# Side-chain mutations in a minibinder against an IraD/Gp25-like protein

An exposed β-strand offers a binder backbone hydrogen bonds that almost any sequence could supply, so recognition also depends on matching the side chains around it. On this target, a bacterial IraD/Gp25-like domain-containing protein, those surroundings mix hydrophobic surface with charges of both signs. All structures and binding effects described here are computed, and none is measured.

Target sequence: MPSKMNRAWRFDHPDIGNQGAGTGFYVEPNGKIAMISGRAAIRQSIVLLMSTTPGERVMRPKYGCNLHQLAFLPNDATTHGLAMHYVRTALEQWEPRIDIIHIDANANAGDSSLMDITLEYRIRKLKQEEQLIIAYHLMGAEI

Starting binder, 63 residues: QSRERLRKRLLRLVKKAYEKNSDVLILFGGQRFFADFPDDDKERLEQIEKALEEFIEKIEKAQ

The predicted pose of the binder on its target:
Amino acid sequence: MPSKMNRAWRFDHPDIGNQGAGTGFYVEPNGKIAMISGRAAIRQSIVLLMSTTPGERVMRPKYGCNLHQLAFLPNDATTHGLAMHYVRTALEQWEPRIDIIHIDANANAGDSSLMDITLEYRIRKLKQEEQLIIAYHLMGAEI
Amino acid sequence: QSRERLRKRLLRLVKKAYEKNSDVLILFGGQRFFADFPDDDKERLEQIEKALEEFIEKIEKAQ
Repeated sequence: MPSKMNRAWRFDHPDIGNQGAGTGFYVEPNGKIAMISGRAAIRQSIVLLMSTTPGERVMRPKYGCNLHQLAFLPNDATTHGLAMHYVRTALEQWEPRIDIIHIDANANAGDSSLMDITLEYRIRKLKQEEQLIIAYHLMGAEI
Repeated sequence: QSRERLRKRLLRLVKKAYEKNSDVLILFGGQRFFADFPDDDKERLEQIEKALEEFIEKIEKAQ
């Protein structure tokens, strides 16, 4: 059963004028407003936050995550520590509906230019634990 | 060659996320790919695999 406490309108594109929560709405062709709720709404908010660079949202220039600053750095423990720090900082500032259980970052076993960031979080009101894996490409034009 | 290697590695990540019932976000050269996995939806995995191929083509064209 979807949770009514975390209801949000469905949000299809991160650049559409959302002022605060990282979630939004869309309008179906028949004019009705679709909603997403519960874990899906929070998941969408997290994905939006982590994939947004500060400054991309003109009305919220501090919103975002500093993962972009890791581009072209070595795929080593220092970079992994920075990645975990940037993700934690962004989530603590912009996503109050979750508790962070664990953040880890490791070089991808199959591609030394990819860093895998594993985020485990609990949705406070649902007591639901979720996992998101972020594959961040540290180098530019990899073959 | 290199496209095939990238495809295999990203596909392995997506399948691992599917097996763990975890979502995946790929950030590559300014491009973003997000896949979510509703519980036990095999047709969803096939749709995501197709979308991943299109994403890889976009990455290669941006290079």

In the starting model, the binder's first strand pairs through D23, L25 and L27 with the target backbone from Q131 to H137. Its second strand places R32 against target S51 and F34 against target R43 and V47. Binder D23 and D36 form salt bridges with target R43, while R9, in the binder's first helix, meets the target loop at G110 and D111. Each mutant is built on the best design so far, and all mutations are in the binder.

## L6Y

L6Y is predicted to bind far more loosely than the starting design. L6, in the first helix, has no steady target contact, and the mutant cannot be placed reliably on the target. No lost contact explains this, although the larger ring may fit poorly.

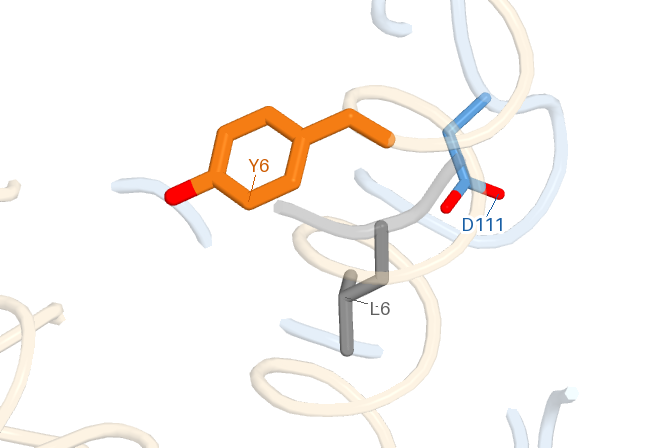
L6Y overlaid on the earlier pose near target D111, with the old side chain gray, the new one orange and the target blue. Throughout, dashed lines are the polar contacts of just the one model drawn; a bond that most other predictions lack is treated as absent in the text.

## D23A+L25Q

Predicted affinity falls sharply with D23A+L25Q, and no dependable binding mode emerges. Alanine cannot keep the salt bridge to target R43, and glutamine puts a polar amide where L25 lay against target V47 and I134. Either first-strand change could be responsible.

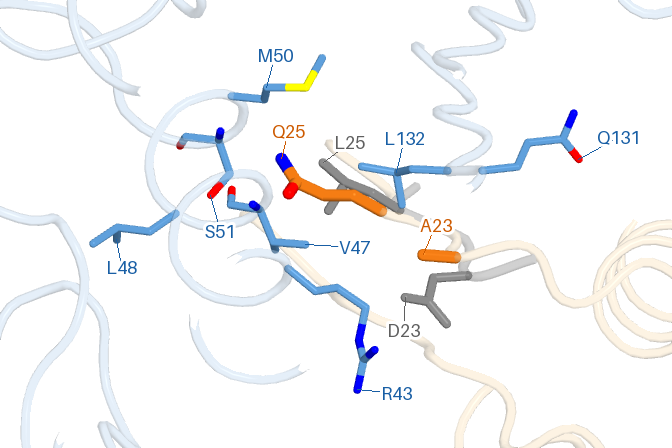
D23A+L25Q overlaid on the earlier pose, with target R43, V47, M50 and L132.

## D23Q+F34Y

For modelled binding, D23Q+F34Y is strongly beneficial, and this mutant becomes the best design so far. Q23 gives up the salt bridge to target R43 and the backbone pairing with Q131, but still rests on R43, reaches target L132 and hydrogen-bonds to target Y121. Y34 keeps its contact with target V47 and leaves R43. Binder S22 loses its packing, and R32 its original hydrogen bond to target S51. Glutamine's reach plausibly helps, but the two mutations are not tested separately.

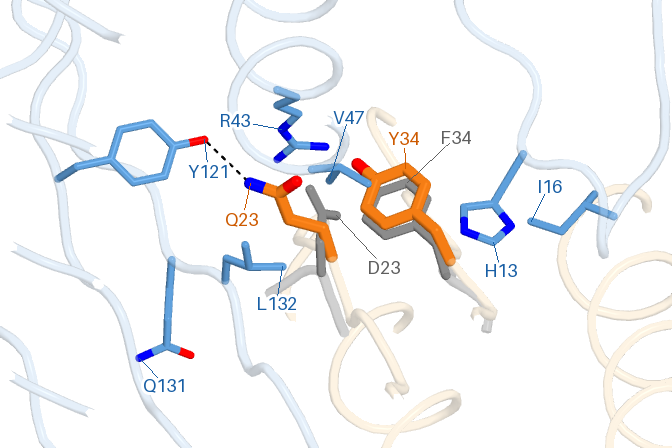
D23Q+F34Y among target R43, V47, Y121 and L132.

## Q23N+L27I

Q23N+L27I is expected to bind more loosely than the best design so far. Asparagine, one methylene shorter than glutamine, makes backbone hydrogen bonds but loses the contacts with target R43, L132 and Y121. I27 retains target Y136 but leaves S51 and I134. The pose shifts, and a new salt bridge from binder R9 to target D111 apparently does not offset the thinner packing along the strand.

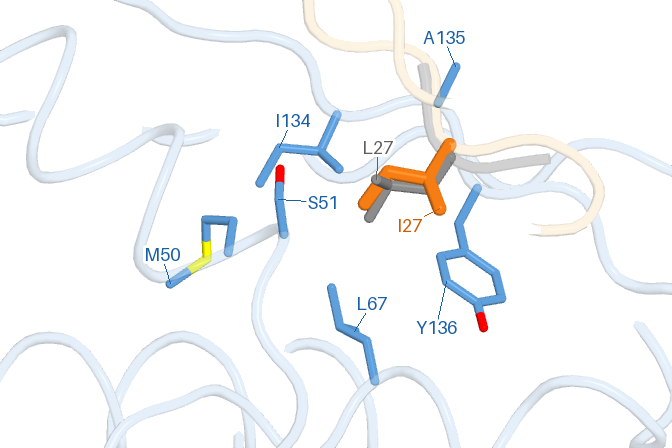
The L27I mutation of this pair, with target S51, I134 and Y136.

## L25F+I26L

Computed affinity decreases greatly following L25F+I26L, and the binder's placement becomes uncertain. L25 pairs with the backbone of target I133 and A135 and lies against I134, whereas I26 only grazes target A135. A rigid ring may crowd the paired strands, or losing a β-branched residue may make the binder's strand less stable.

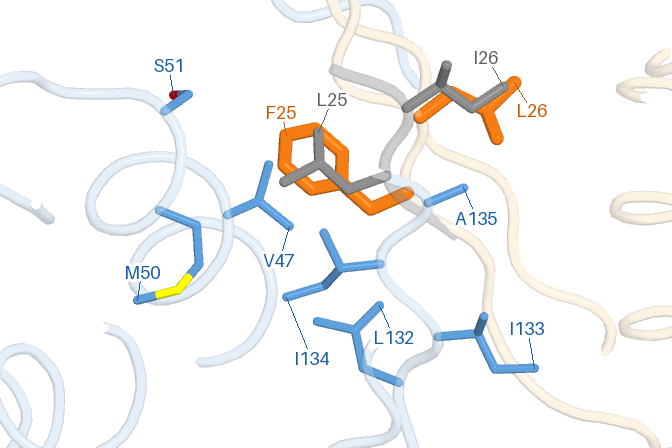
L25F+I26L beside target V47, M50, I134 and A135.

## I26H+R32N

As far as predicted binding goes, I26H+R32N is highly detrimental, leaving no well-defined complex. R32 lies against target H13 and S51 and hydrogen-bonds to the S51 backbone, a distance that asparagine probably cannot span. Histidine also makes position 26 more polar, so the cause is unresolved.

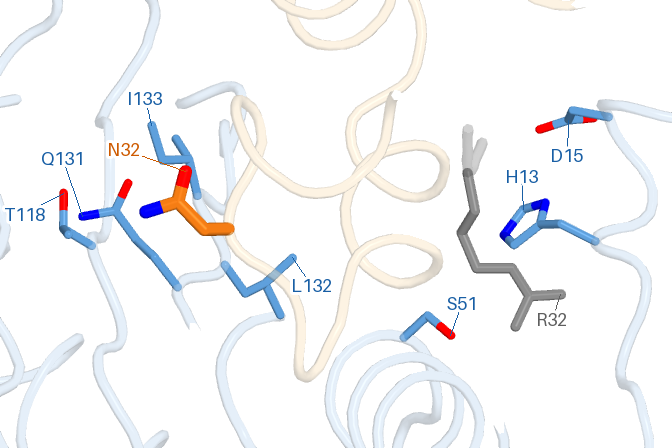
R32N overlaid on the earlier pose, with target H13, D15 and S51.

## R5S+N21Y

The prediction for R5S+N21Y is much looser binding, without a reliable pose. Helical R5 only brushes target G110, and loop residue N21 hydrogen-bonds to target R43 through its own backbone. Tyrosine could in principle keep that bond, so the contacts offer little explanation.

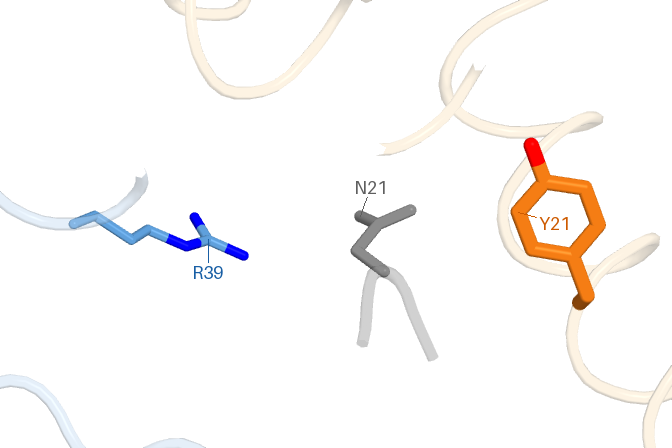
N21Y overlaid on the earlier pose near target R39.

## R32F+F33Y

Modelled affinity drops steeply with R32F+F33Y, and the mutant finds no convincing position on the target. Phenylalanine cannot reproduce the hydrogen bond from R32 to the backbone of target S51. Its second-strand neighbor F33 has only marginal contact with target D15 and I16, and the effect of adding a hydroxyl there cannot be separated out.

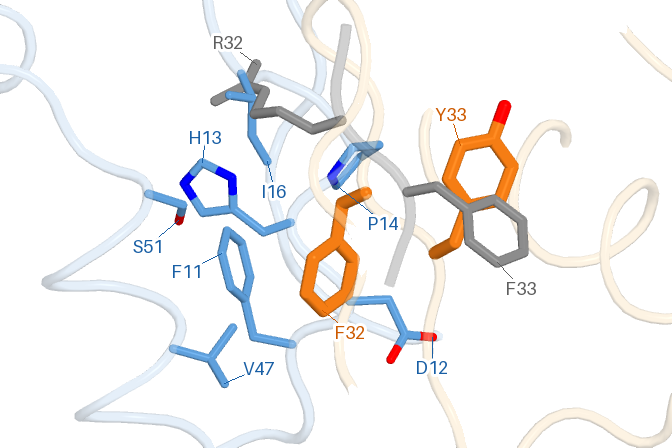
R32F+F33Y with target H13, I16, V47 and S51.

## F28V

F28V is strongly detrimental to predicted binding, and the pose is no longer well defined. F28, in the first strand, lies against target H137. Valine generally suits strands but is short and lacks a flat face, which suggests that the ring's contact matters here.

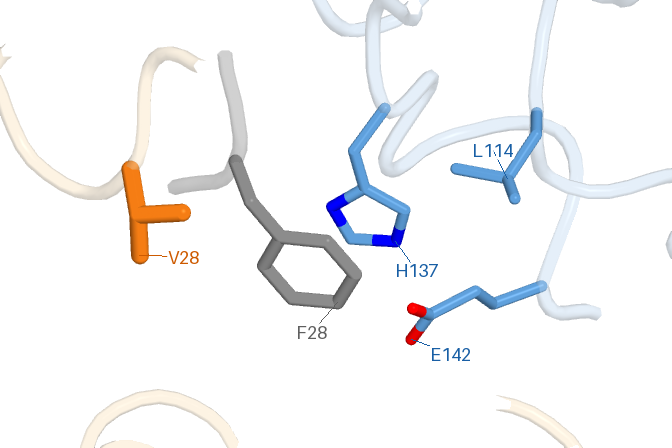
F28V overlaid on the earlier pose, with target L114, H137 and E142.

## Q23E

Q23E is computed to bind far more loosely than the best design so far. Glutamate keeps the contacts with target R43, L132 and Y121 and adds a salt bridge to R43, but it brings negative charge close to target E130, and the pose shifts. Because glutamate and glutamine are nearly identical in shape, the likely cause is charge, through repulsion or the cost of removing water from a carboxylate.

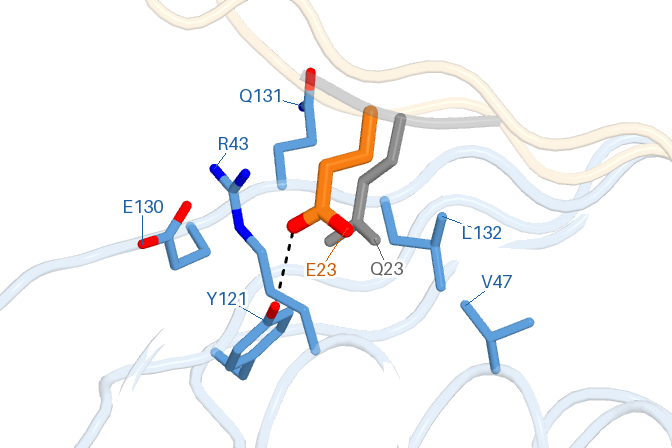
Q23E among target R43, Y121, E130 and L132.

## L27I

Predicted affinity is essentially maintained with L27I alone, and the mutant is not adopted. Isoleucine preserves the backbone bonds to target A135 and H137 and the packing against I134 and Y136, losing the S51 contact. This tolerance points to Q23N as the likelier source of the decline in Q23N+L27I.

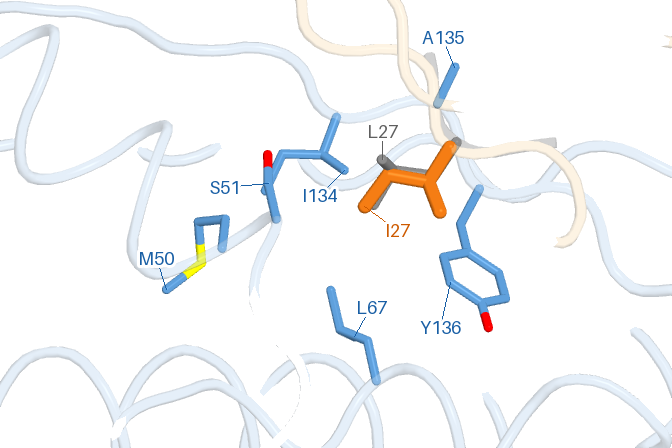
L27I beside target M50, S51, I134 and Y136.

## L27I+E60F

In terms of computed binding, L27I+E60F is beneficial, and both mutations are carried forward. I27 keeps its backbone bonds and its contact with target Y136. In a shifted pose, binder R9, L13 and S22 gain packing against target N108, D116 and Q131, respectively. Since L27I alone is neutral, the gain appears to need E60F. Position 60, in the second helix, has no steady target contact before or after, so any effect is presumably indirect.

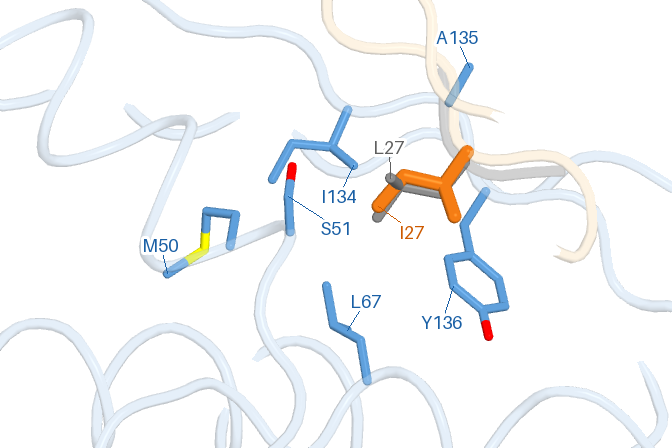
The L27I mutation of this pair, with target L67, I134 and Y136.

## R9H+L13R

R9H+L13R is expected to bind much more weakly than the best design so far. H9 keeps a hydrogen bond to target N108, adds one to D116, and trades packing against G110 and D111 for L114. R13 turns a packing contact with target D116 into a salt bridge. The pose shifts, and binder S22 leaves target Q131. The new polar contacts look favorable individually, but may not repay the cost of desolvation and rearrangement.

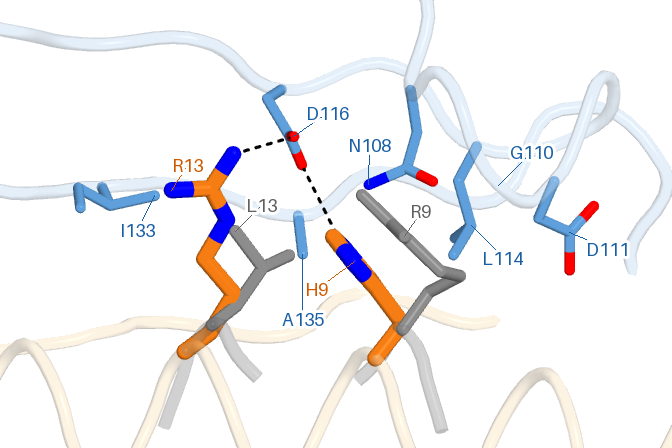
R9H+L13R with target N108, D111, L114 and D116.

## Q1T+I26W

Following Q1T+I26W, predicted affinity decreases sharply and no trustworthy pose remains. Terminal Q1 has no steady target contact, and I26 only skims target A135. Every mutant that replaces I26 fares far worse, which hints at a structural role, although each carries a second mutation.

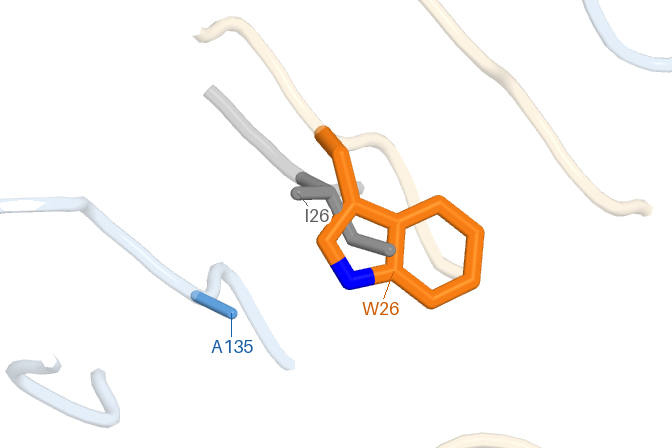
I26W overlaid on the earlier pose near target A135.

## Q1H+V24T

For modelled binding, Q1H+V24T is highly detrimental. Position 1 still makes no steady contact. V24 lightly touches target L132 and I133, and threonine adds a hydrogen bond to the I133 backbone. However, the pose shifts, and binder R5, R9 and L10 lose packing against target D111, N108 and L114, respectively. The new hydroxyl may reposition the strand at the helix's expense, although V24T is not tested alone.

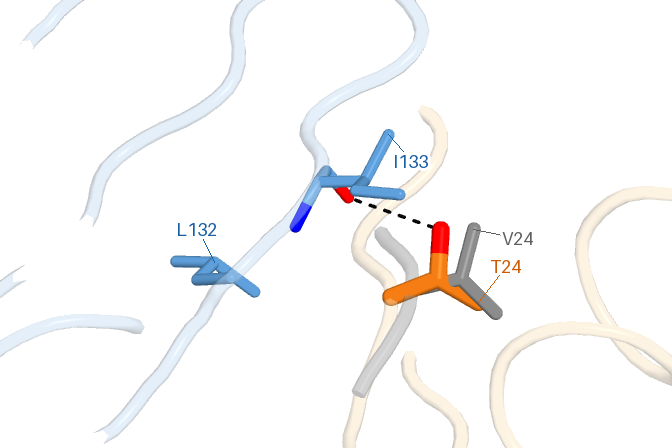
V24T beside target L132 and I133.

## R9S

R9S is predicted to bind more tightly than the best design so far and is carried forward. Serine keeps the hydrogen bond to target N108 while giving up arginine's packing against N108, G110 and D111, and the pose shifts. A small polar residue may let the helix settle more comfortably without having to immobilize a long, flexible side chain.

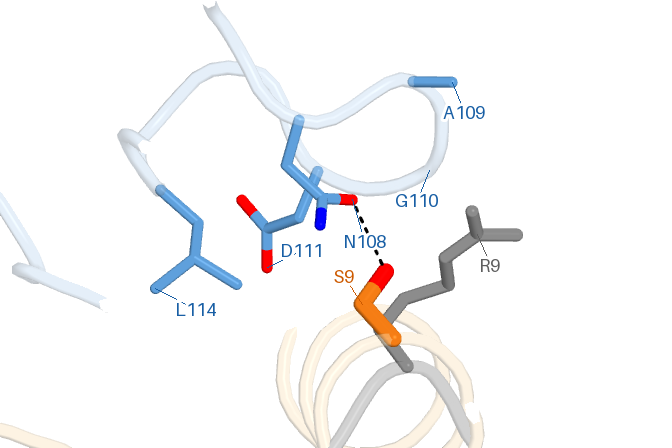
R9S with target N108, G110, D111 and L114.

## Y34F+R44L

Computed affinity stays about the same with Y34F+R44L, and neither mutation is kept. Y34 now touches target W9, I16 and V47, whereas phenylalanine retains only V47. Position 44, in the second helix, has no steady contact in either form. As the pose shifts, binder L25 gains target M50 and binder I27 loses target I134. The tyrosine hydroxyl seems dispensable, unless R44L masks its loss.

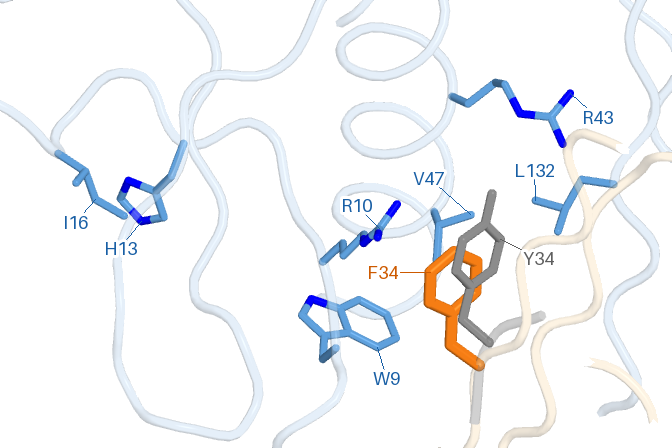
Y34F among target W9, I16, R43 and V47.

## The resulting design and what the site favors

The best design overall carries R9S+D23Q+L27I+F34Y+E60F. It is predicted to bind far better than the starting design, with a confidently modelled interface.

Final sequence: QSRERLRKSLLRLVKKAYEKNSQVLIIFGGQRFYADFPDDDKERLEQIEKALEEFIEKIFKAQ

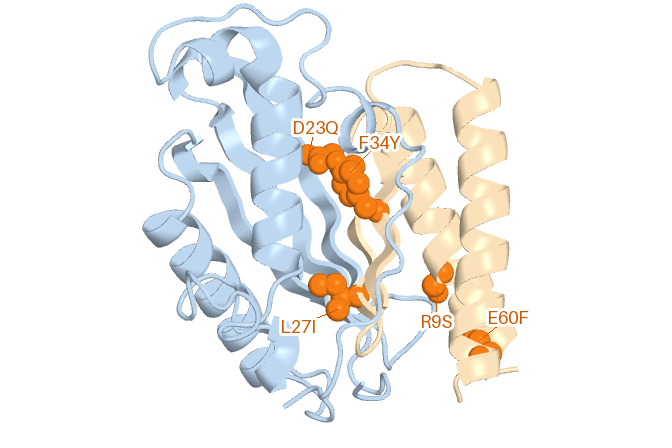
The whole final complex, with the target pale blue, the binder pale orange and the side chains that differ from the start as orange spheres.

The predictions favor a binder whose positions 23, 25 and 27 pair with the backbone of target I133, A135 and H137. Position 23 does best with glutamine, which is neutral and long enough to reach target Y121 and L132. Aliphatic side chains suit the hydrophobic surface of target V47, I134 and Y136, with leucine at 25 and either leucine or isoleucine at 27. At 28, phenylalanine is strongly preferred to valine against target H137.

On the second strand, the favored designs retain R32 against target S51, an aromatic residue at 34 over target V47, and D36 paired with target R43, although D36 is never varied. In the first helix, a small hydrogen-bonding residue at 9 suits target N108, while L6, L10 and L13 lie over target L114 and D116. F60 is favored alongside I27 for reasons that its contacts do not reveal.

The predictions argue most directly against glutamate at 23, tyrosine at 6 and valine at 28. On the weaker evidence of paired mutations, they also discourage shortening residue 23 or replacing V24, L25, I26 or R32. An added salt bridge or hydrogen bond is not sufficient grounds for a mutation, since several mutants gain one and still lose predicted affinity.